The surface that this nanobody covered on the HTH-type transcriptional regulator PuuR was mostly helical, with two isoleucines and a tyrosine set among arginines and glutamates. It offered a binder both nonpolar side chains to rest against and charges of either sign to pair with.

Target sequence: MTIAERIIYLRREKGYSTNKLAQLAEIGQATLREIEIGKKSPNITTLEKICKALEISLADFFTLESDTITINHNNDEMDDLPEHIKQEIDLIKEFVLFKHGIKKPGIDK

Starting nanobody sequence: QLQLVESGGGLVQAGGSMRLSCAASRNIIEYVMGWHRQAPGKQRELVAKILDGATLYADSVKGRFTISRDNTKNTVYLQMNSLKVEDTAVYYCAAHDVMRYASYWGQGTQVTVSS

All structures here were predicted, and every outcome was computed from them rather than measured. Residues are numbered sequentially along each chain, without an antibody numbering scheme.

All three of the nanobody's binding loops touched the target at the start. In CDR1, Glu30 paired with target Arg12. In CDR2, Lys49 hydrogen-bonded to the backbone of target Ile37, Asp52 made polar contacts with target Arg11, Thr18 and Arg33, and Leu51, Ala54 and Leu56 together covered target Ile8, Arg33, Ile37 and Lys39. In CDR3, His96, Val98 and Met99 lay along the target helix bearing Glu5, Ile8, Tyr9 and Arg12. Each variant was built on the running best and judged against it.

## Variant 1: Met99Phe

The Met99Phe variant of the binder lost predicted affinity. The CDR3 methionine had rested against target Tyr9 and Arg12, and no reliable pose emerged with phenylalanine. A flexible chain may fit these long neighbours better than a rigid ring. The starting design remained the running best.

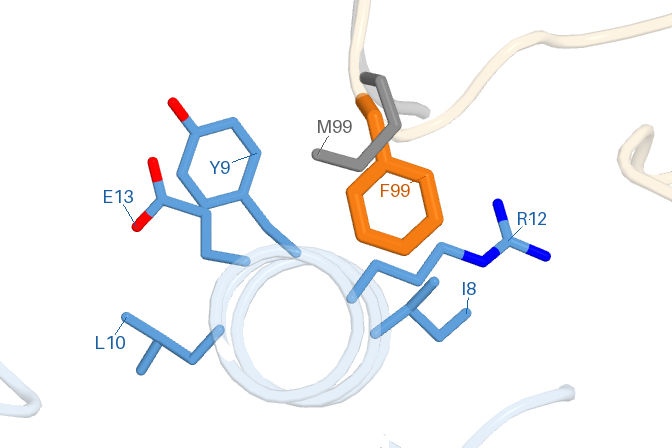
Met99Phe overlaid on the earlier pose, with the old side chain gray, the new one orange, and target residues including Tyr9 and Arg12 blue. These views use one predicted model apiece and draw its polar contacts as dashes; some don't hold up in repeat predictions, and the text doesn't count them.

## Variant 2: Leu51Val, Asp52Gly, Thr55Val

The model estimated that Leu51Val, Asp52Gly and Thr55Val, all in CDR2, together diminished binding. Leu51 had covered target Ile8, Asp52 had held target Arg11 in a salt bridge, and Thr55 had only grazed the surface. The variant could not be placed with confidence. Shortening two contact residues was a plausible cause, though neither change was isolated, and the set was dropped.

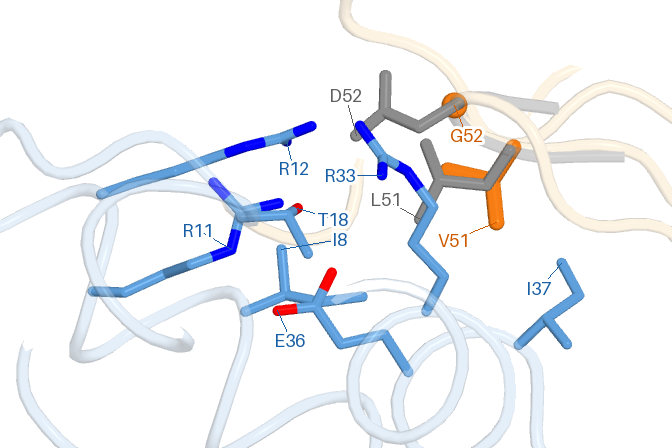
Leu51Val and Asp52Gly overlaid on the earlier pose near target Ile8, Arg11, Thr18 and Arg33.

## Variant 3: Tyr101Met

With Tyr101Met in CDR3, predicted binding to the target went up. The tyrosine had merely brushed target Met1 and Glu5, whereas methionine settled against both. Its unbranched chain could probably bend toward a surface that the ring met poorly. This variant became the running best.

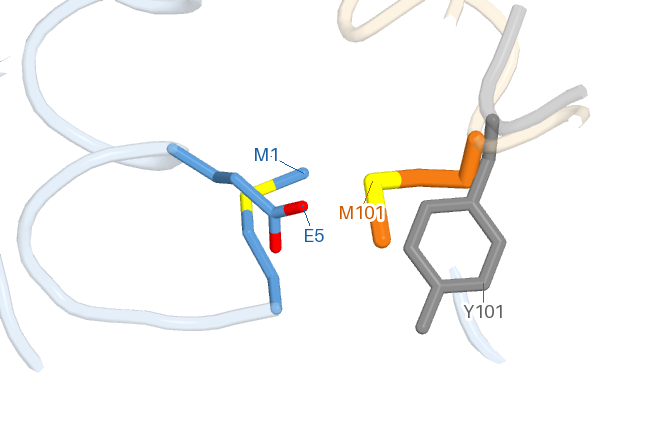
Tyr101Met beside target Met1 and Glu5.

## Variant 4: Glu30Phe

Under Glu30Phe, the modelled interface became much weaker. The CDR1 glutamate had engaged target Arg12 through a salt bridge and a backbone hydrogen bond. Phenylalanine cannot supply the negative charge, which may explain the loss, although its own contacts were unresolved. Glu30 was retained.

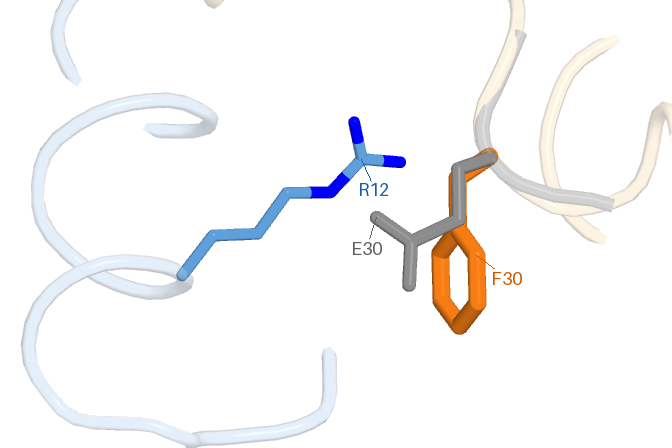
Glu30Phe overlaid on the earlier pose beside target Arg12.

## Variant 5: Thr55Asn, Leu56Thr

The variant carrying Thr55Asn and Leu56Thr lost a great deal of predicted affinity. In CDR2, Leu56 had lain against target Lys39, while Thr55 had scarcely reached target Ile37 and Lys39. No dependable structure resulted. Leucine can cover the hydrocarbon stem of a lysine, and the shorter, polar threonine may have done so poorly, but the asparagine could also have contributed. Neither was kept.

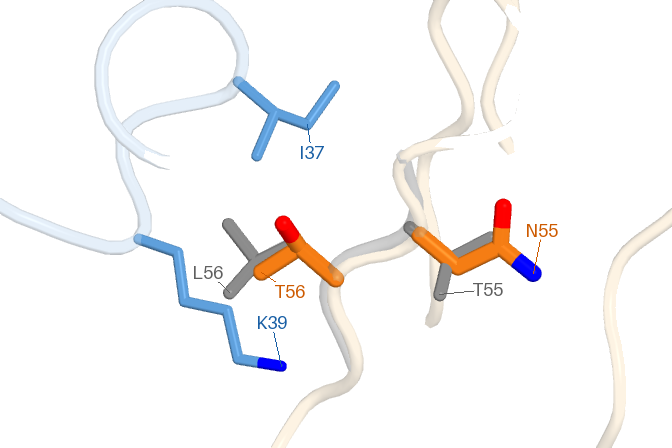
Leu56Thr and Thr55Asn overlaid on the earlier pose near target Ile37 and Lys39.

## Variant 6: Glu30Ala, Leu51Phe, Asp52Tyr

By the model's estimate, Glu30Ala, Leu51Phe and Asp52Tyr sharply diminished binding. They removed the two carboxylates that had paired with target Arg12 and Arg11, and the pose became uncertain. Losing both salt bridges could have hidden any effect of the ring that replaced Leu51 beside target Ile8. The running best was unchanged.

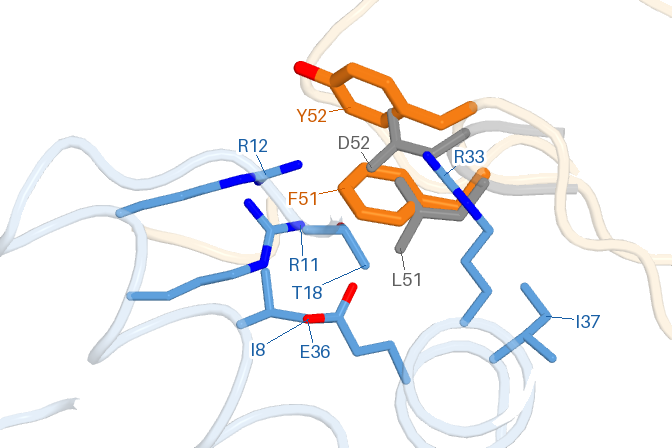
Asp52Tyr and Leu51Phe overlaid on the earlier pose near target Ile8, Arg11, Thr18 and Arg33.

## Variant 7: His96Arg, Met99Phe

When His96Arg and Met99Phe were made together in CDR3, computed binding went down. In the running best, His96 hydrogen-bonded to target Glu5, and Met99 lay against target Tyr9, Arg12 and Glu13. The new contacts could not be trusted. Because Met99Phe had already been unfavourable alone, the result said little about arginine. The pair was set aside.

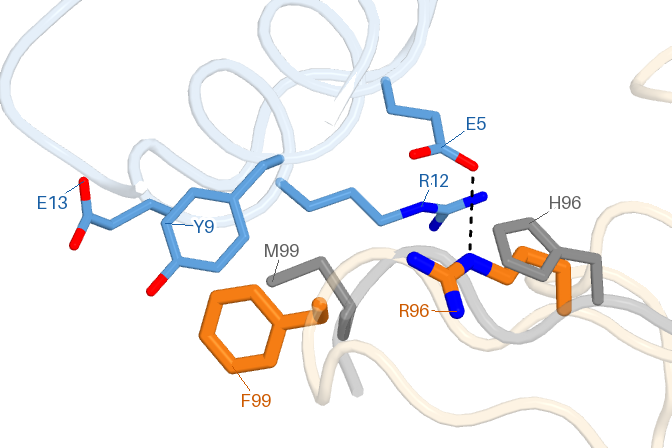
Met99Phe and His96Arg with target Glu5, Tyr9, Arg12 and Glu13.

## Variant 8: Val32Ile, Leu51Tyr

Under Val32Ile in CDR1 and Leu51Tyr in CDR2, the predicted interface became much stronger. Tyr51 preserved the leucine's contact with target Ile8, extended across target Glu36 and Ile37, and hydrogen-bonded to target Arg11. A broad ring tipped with a hydroxyl suited this meeting of nonpolar and charged groups. Binder residue 32 stayed marginal, exchanging a faint touch on target Ile37 for one on Ile8. The contacts pointed to tyrosine as the likelier contributor, though the two were not tested apart. Both entered the running best alongside Met101.

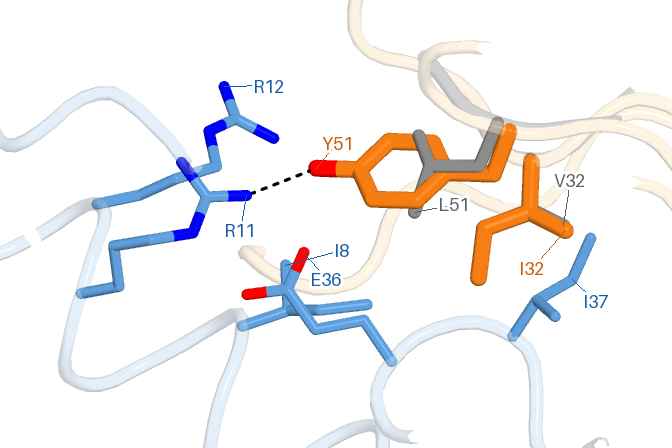
Leu51Tyr and Val32Ile with target Ile8, Arg11, Glu36 and Ile37.

## Variant 9: Val98Ile, Met101Phe

The variant with Val98Ile and Met101Phe in CDR3 suffered a large loss of predicted affinity. Ile98 met target Glu5, Ile8 and Tyr9 as valine had, while Phe101 kept target Met1 but traded Glu5 for Tyr9. Elsewhere, Tyr51 lost its packing against target Glu36 and Ile37, and His96 its hydrogen bond to target Glu5. The added bulk may have shifted the binder on the surface. Both substitutions were discarded.

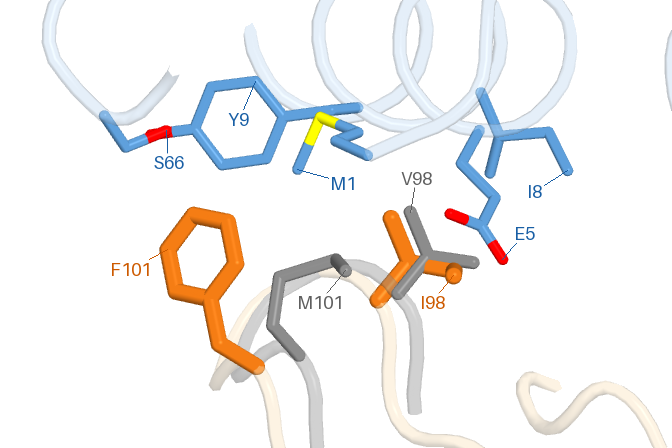
Val98Ile and Met101Phe with target Met1, Glu5, Ile8 and Tyr9.

## Variant 10: Ile32Lys, Tyr51Asn, Val98Tyr

The model estimated that Ile32Lys, Tyr51Asn and Val98Tyr, one in each loop, greatly diminished binding. All three original residues had bordered target Ile8, Ile32 only lightly. Adding a charge, removing a ring and enlarging the valine could each have disturbed this nonpolar patch, but without a credible pose the cause remained open. None was carried forward.

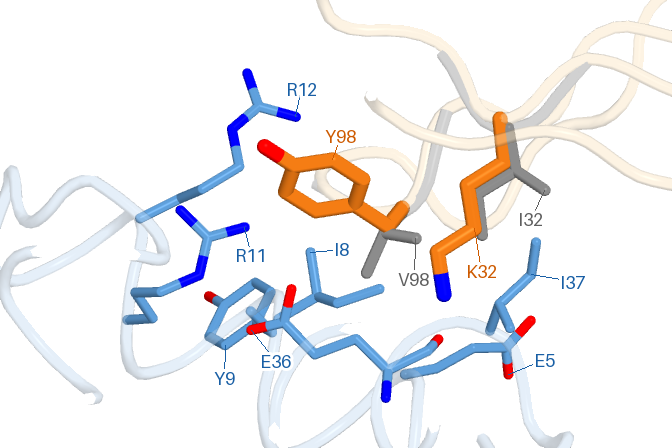
Val98Tyr and Ile32Lys overlaid on the earlier pose near target Glu5, Ile8, Tyr9 and Ile37.

## Variant 11: Asp97Trp

With Asp97Trp in CDR3, expected binding fell steeply. The aspartate had only skimmed target Arg12, and the variant gave no trustworthy structure, so direct contacts did not explain the size of the loss. A change in loop shape was one possibility. Asp97 stayed.

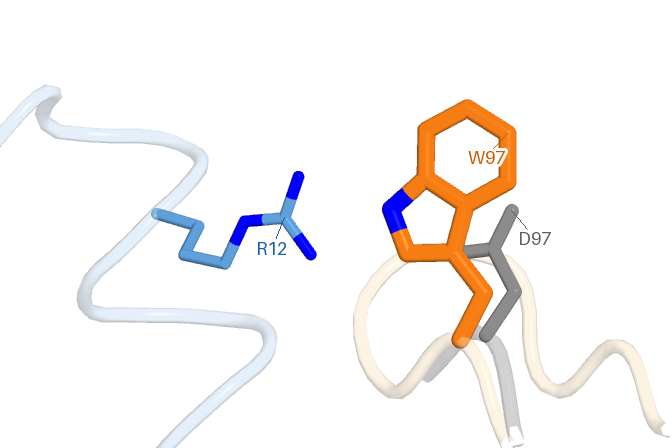
Asp97Trp overlaid on the earlier pose beside target Arg12.

## Variant 12: Glu30Asp, Val98Ile

Under the conservative pair Glu30Asp and Val98Ile, the computed interface became weaker. Asp30 kept the salt bridge and other contacts with target Arg12, and Ile98 still covered target Glu5, Ile8 and Tyr9. The losses lay elsewhere: Tyr51 no longer packed against target Glu36, and target Glu5 lost its hydrogen bond to His96 and its packing with Met101. The resemblance to variant 9 suggested that the extra carbon at position 98 unsettled neighbouring contacts. The running best stood.

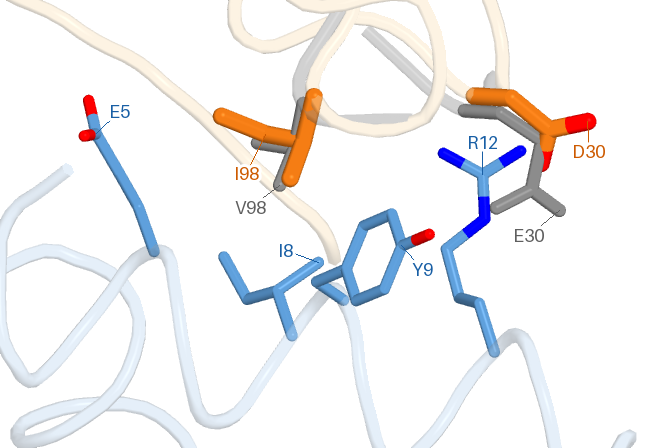
Val98Ile and Glu30Asp with target Glu5, Ile8, Tyr9 and Arg12.

## Variant 13: Tyr31Asp, Ile50Val, His96Arg

The variant combining Tyr31Asp, Ile50Val and His96Arg gained predicted affinity. Where histidine had offered target Glu5 a hydrogen bond, the longer, positively charged Arg96 lay against it and formed a salt bridge, although Met101 gave up its own contact there. Binder residue 31 in CDR1 made no consistent contact in either form, and residue 50 in CDR2 still only grazed target Ile37. The new charge pair was the most evident explanation, but it was not isolated. All three joined the running best.

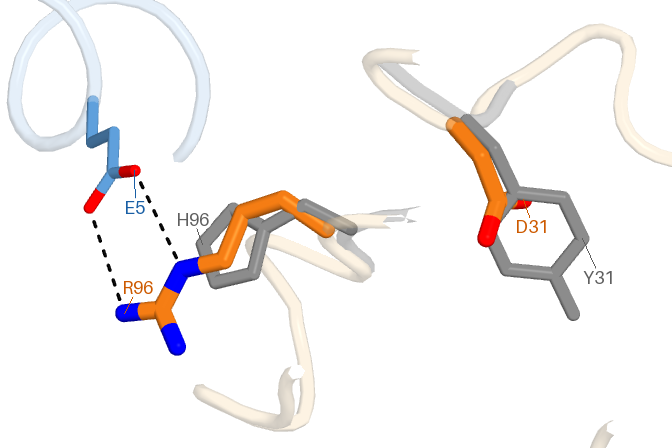
His96Arg and Tyr31Asp shown with target Glu5.

## Variant 14: Tyr51Asn, Ala54Asp

In the model's estimate, Tyr51Asn and Ala54Asp in CDR2 severely diminished binding. Asn51 hardly reached target Ile8, Glu36 and Ile37, and the hydrogen bond to target Arg11 disappeared. Asp54 gained a salt bridge to target Arg33 but left target Ile37. Although Thr55 acquired a backbone hydrogen bond to target Lys39, Glu30 lost its packing and salt bridge with target Arg12, and Asp52 its hydrogen bond to target Thr18. The new polar contacts apparently could not repay these losses, and the pair was dropped.

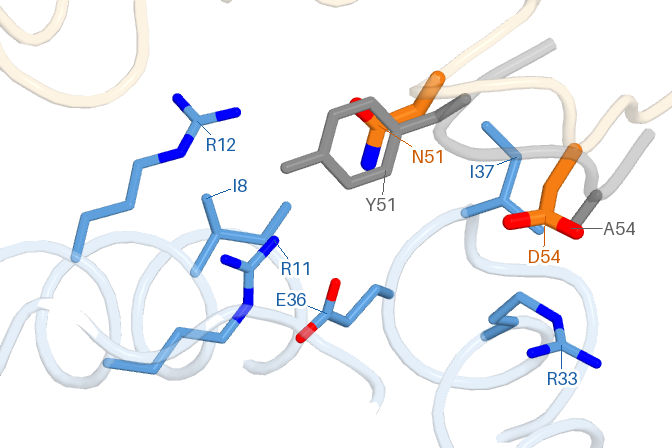
Tyr51Asn and Ala54Asp with target Ile8, Arg11, Arg33 and Ile37.

## Variant 15: Asp52Trp, Ala54Met, Arg96Lys

When Asp52Trp, Ala54Met and Arg96Lys were introduced, predicted binding went far down. In the running best, Asp52 hydrogen-bonded to target Thr18 and now made its salt bridge with target Arg33, Ala54 sat against target Arg33 and Ile37, and Arg96 paired with target Glu5. The variant's placement was uncertain. Since lysine preserved the positive charge, crowding and the missing carboxylate in CDR2 seemed the likelier causes. The running best was kept.

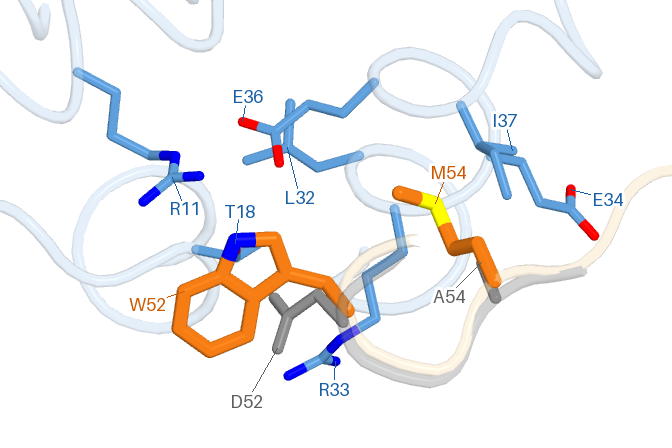
Asp52Trp and Ala54Met overlaid on the earlier pose near target Thr18, Arg33, Glu36 and Ile37.

## Variant 16: Val98Ile, Met99Phe

Under Val98Ile and Met99Phe, the modelled interface became much weaker. Ile98 retained the valine's partners, but Phe99 only brushed target Tyr9 and Arg12, where methionine had packed, and Tyr51 lost its hold on target Ile37. This agreed with earlier signs that this stretch of CDR3 accommodated extra bulk poorly. Neither substitution was adopted.

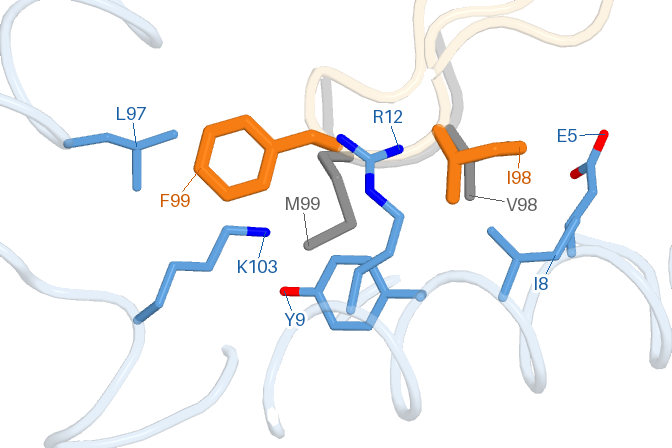
Val98Ile and Met99Phe near target Glu5, Ile8, Tyr9 and Arg12, with the old binder overlaid on the new pose.

## The overall best and the target's preferences

Variant 13 was the overall best, with a confidently modelled interface and far better predicted binding than the start. It carried Tyr31Asp, Val32Ile, Ile50Val, Leu51Tyr, His96Arg and Tyr101Met.

Final nanobody sequence: QLQLVESGGGLVQAGGSMRLSCAASRNIIEDIMGWHRQAPGKQRELVAKVYDGATLYADSVKGRFTISRDNTKNTVYLQMNSLKVEDTAVYYCAARDVMRMASYWGQGTQVTVSS

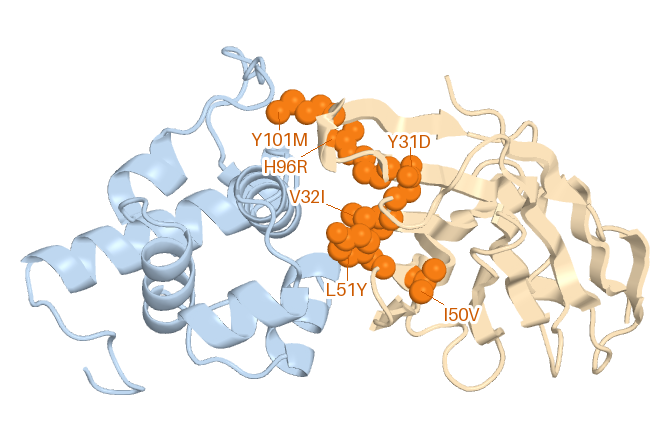
The whole final complex, with the target pale blue, the binder pale orange and the side chains that differ from the start as orange spheres.

The predictions favoured close coverage of target Ile8 and Ile37. In CDR2, that meant tyrosine at position 51, spanning both and hydrogen-bonding to target Arg11, supported by Lys49, a small Ala54 and a nonpolar Leu56. In CDR3, they favoured a compact valine at 98 and flexible methionines at 99 and 101, the former against target Tyr9 and Arg12 and the latter against target Met1.

Around this packing they favoured complementary charges: Glu30 for target Arg12, Asp52 for target Arg33 and nearby Thr18, and Arg96 for target Glu5. The changes to avoid were removal of the acids at binder positions 30 and 52, small polar residues at 51 or 56, added bulk at 98, and aromatic rings at 97, 99 or 101. Single substitutions supported the preferences at 30, 97, 99 and 101, while the others were inferred from combined changes and modelled contacts.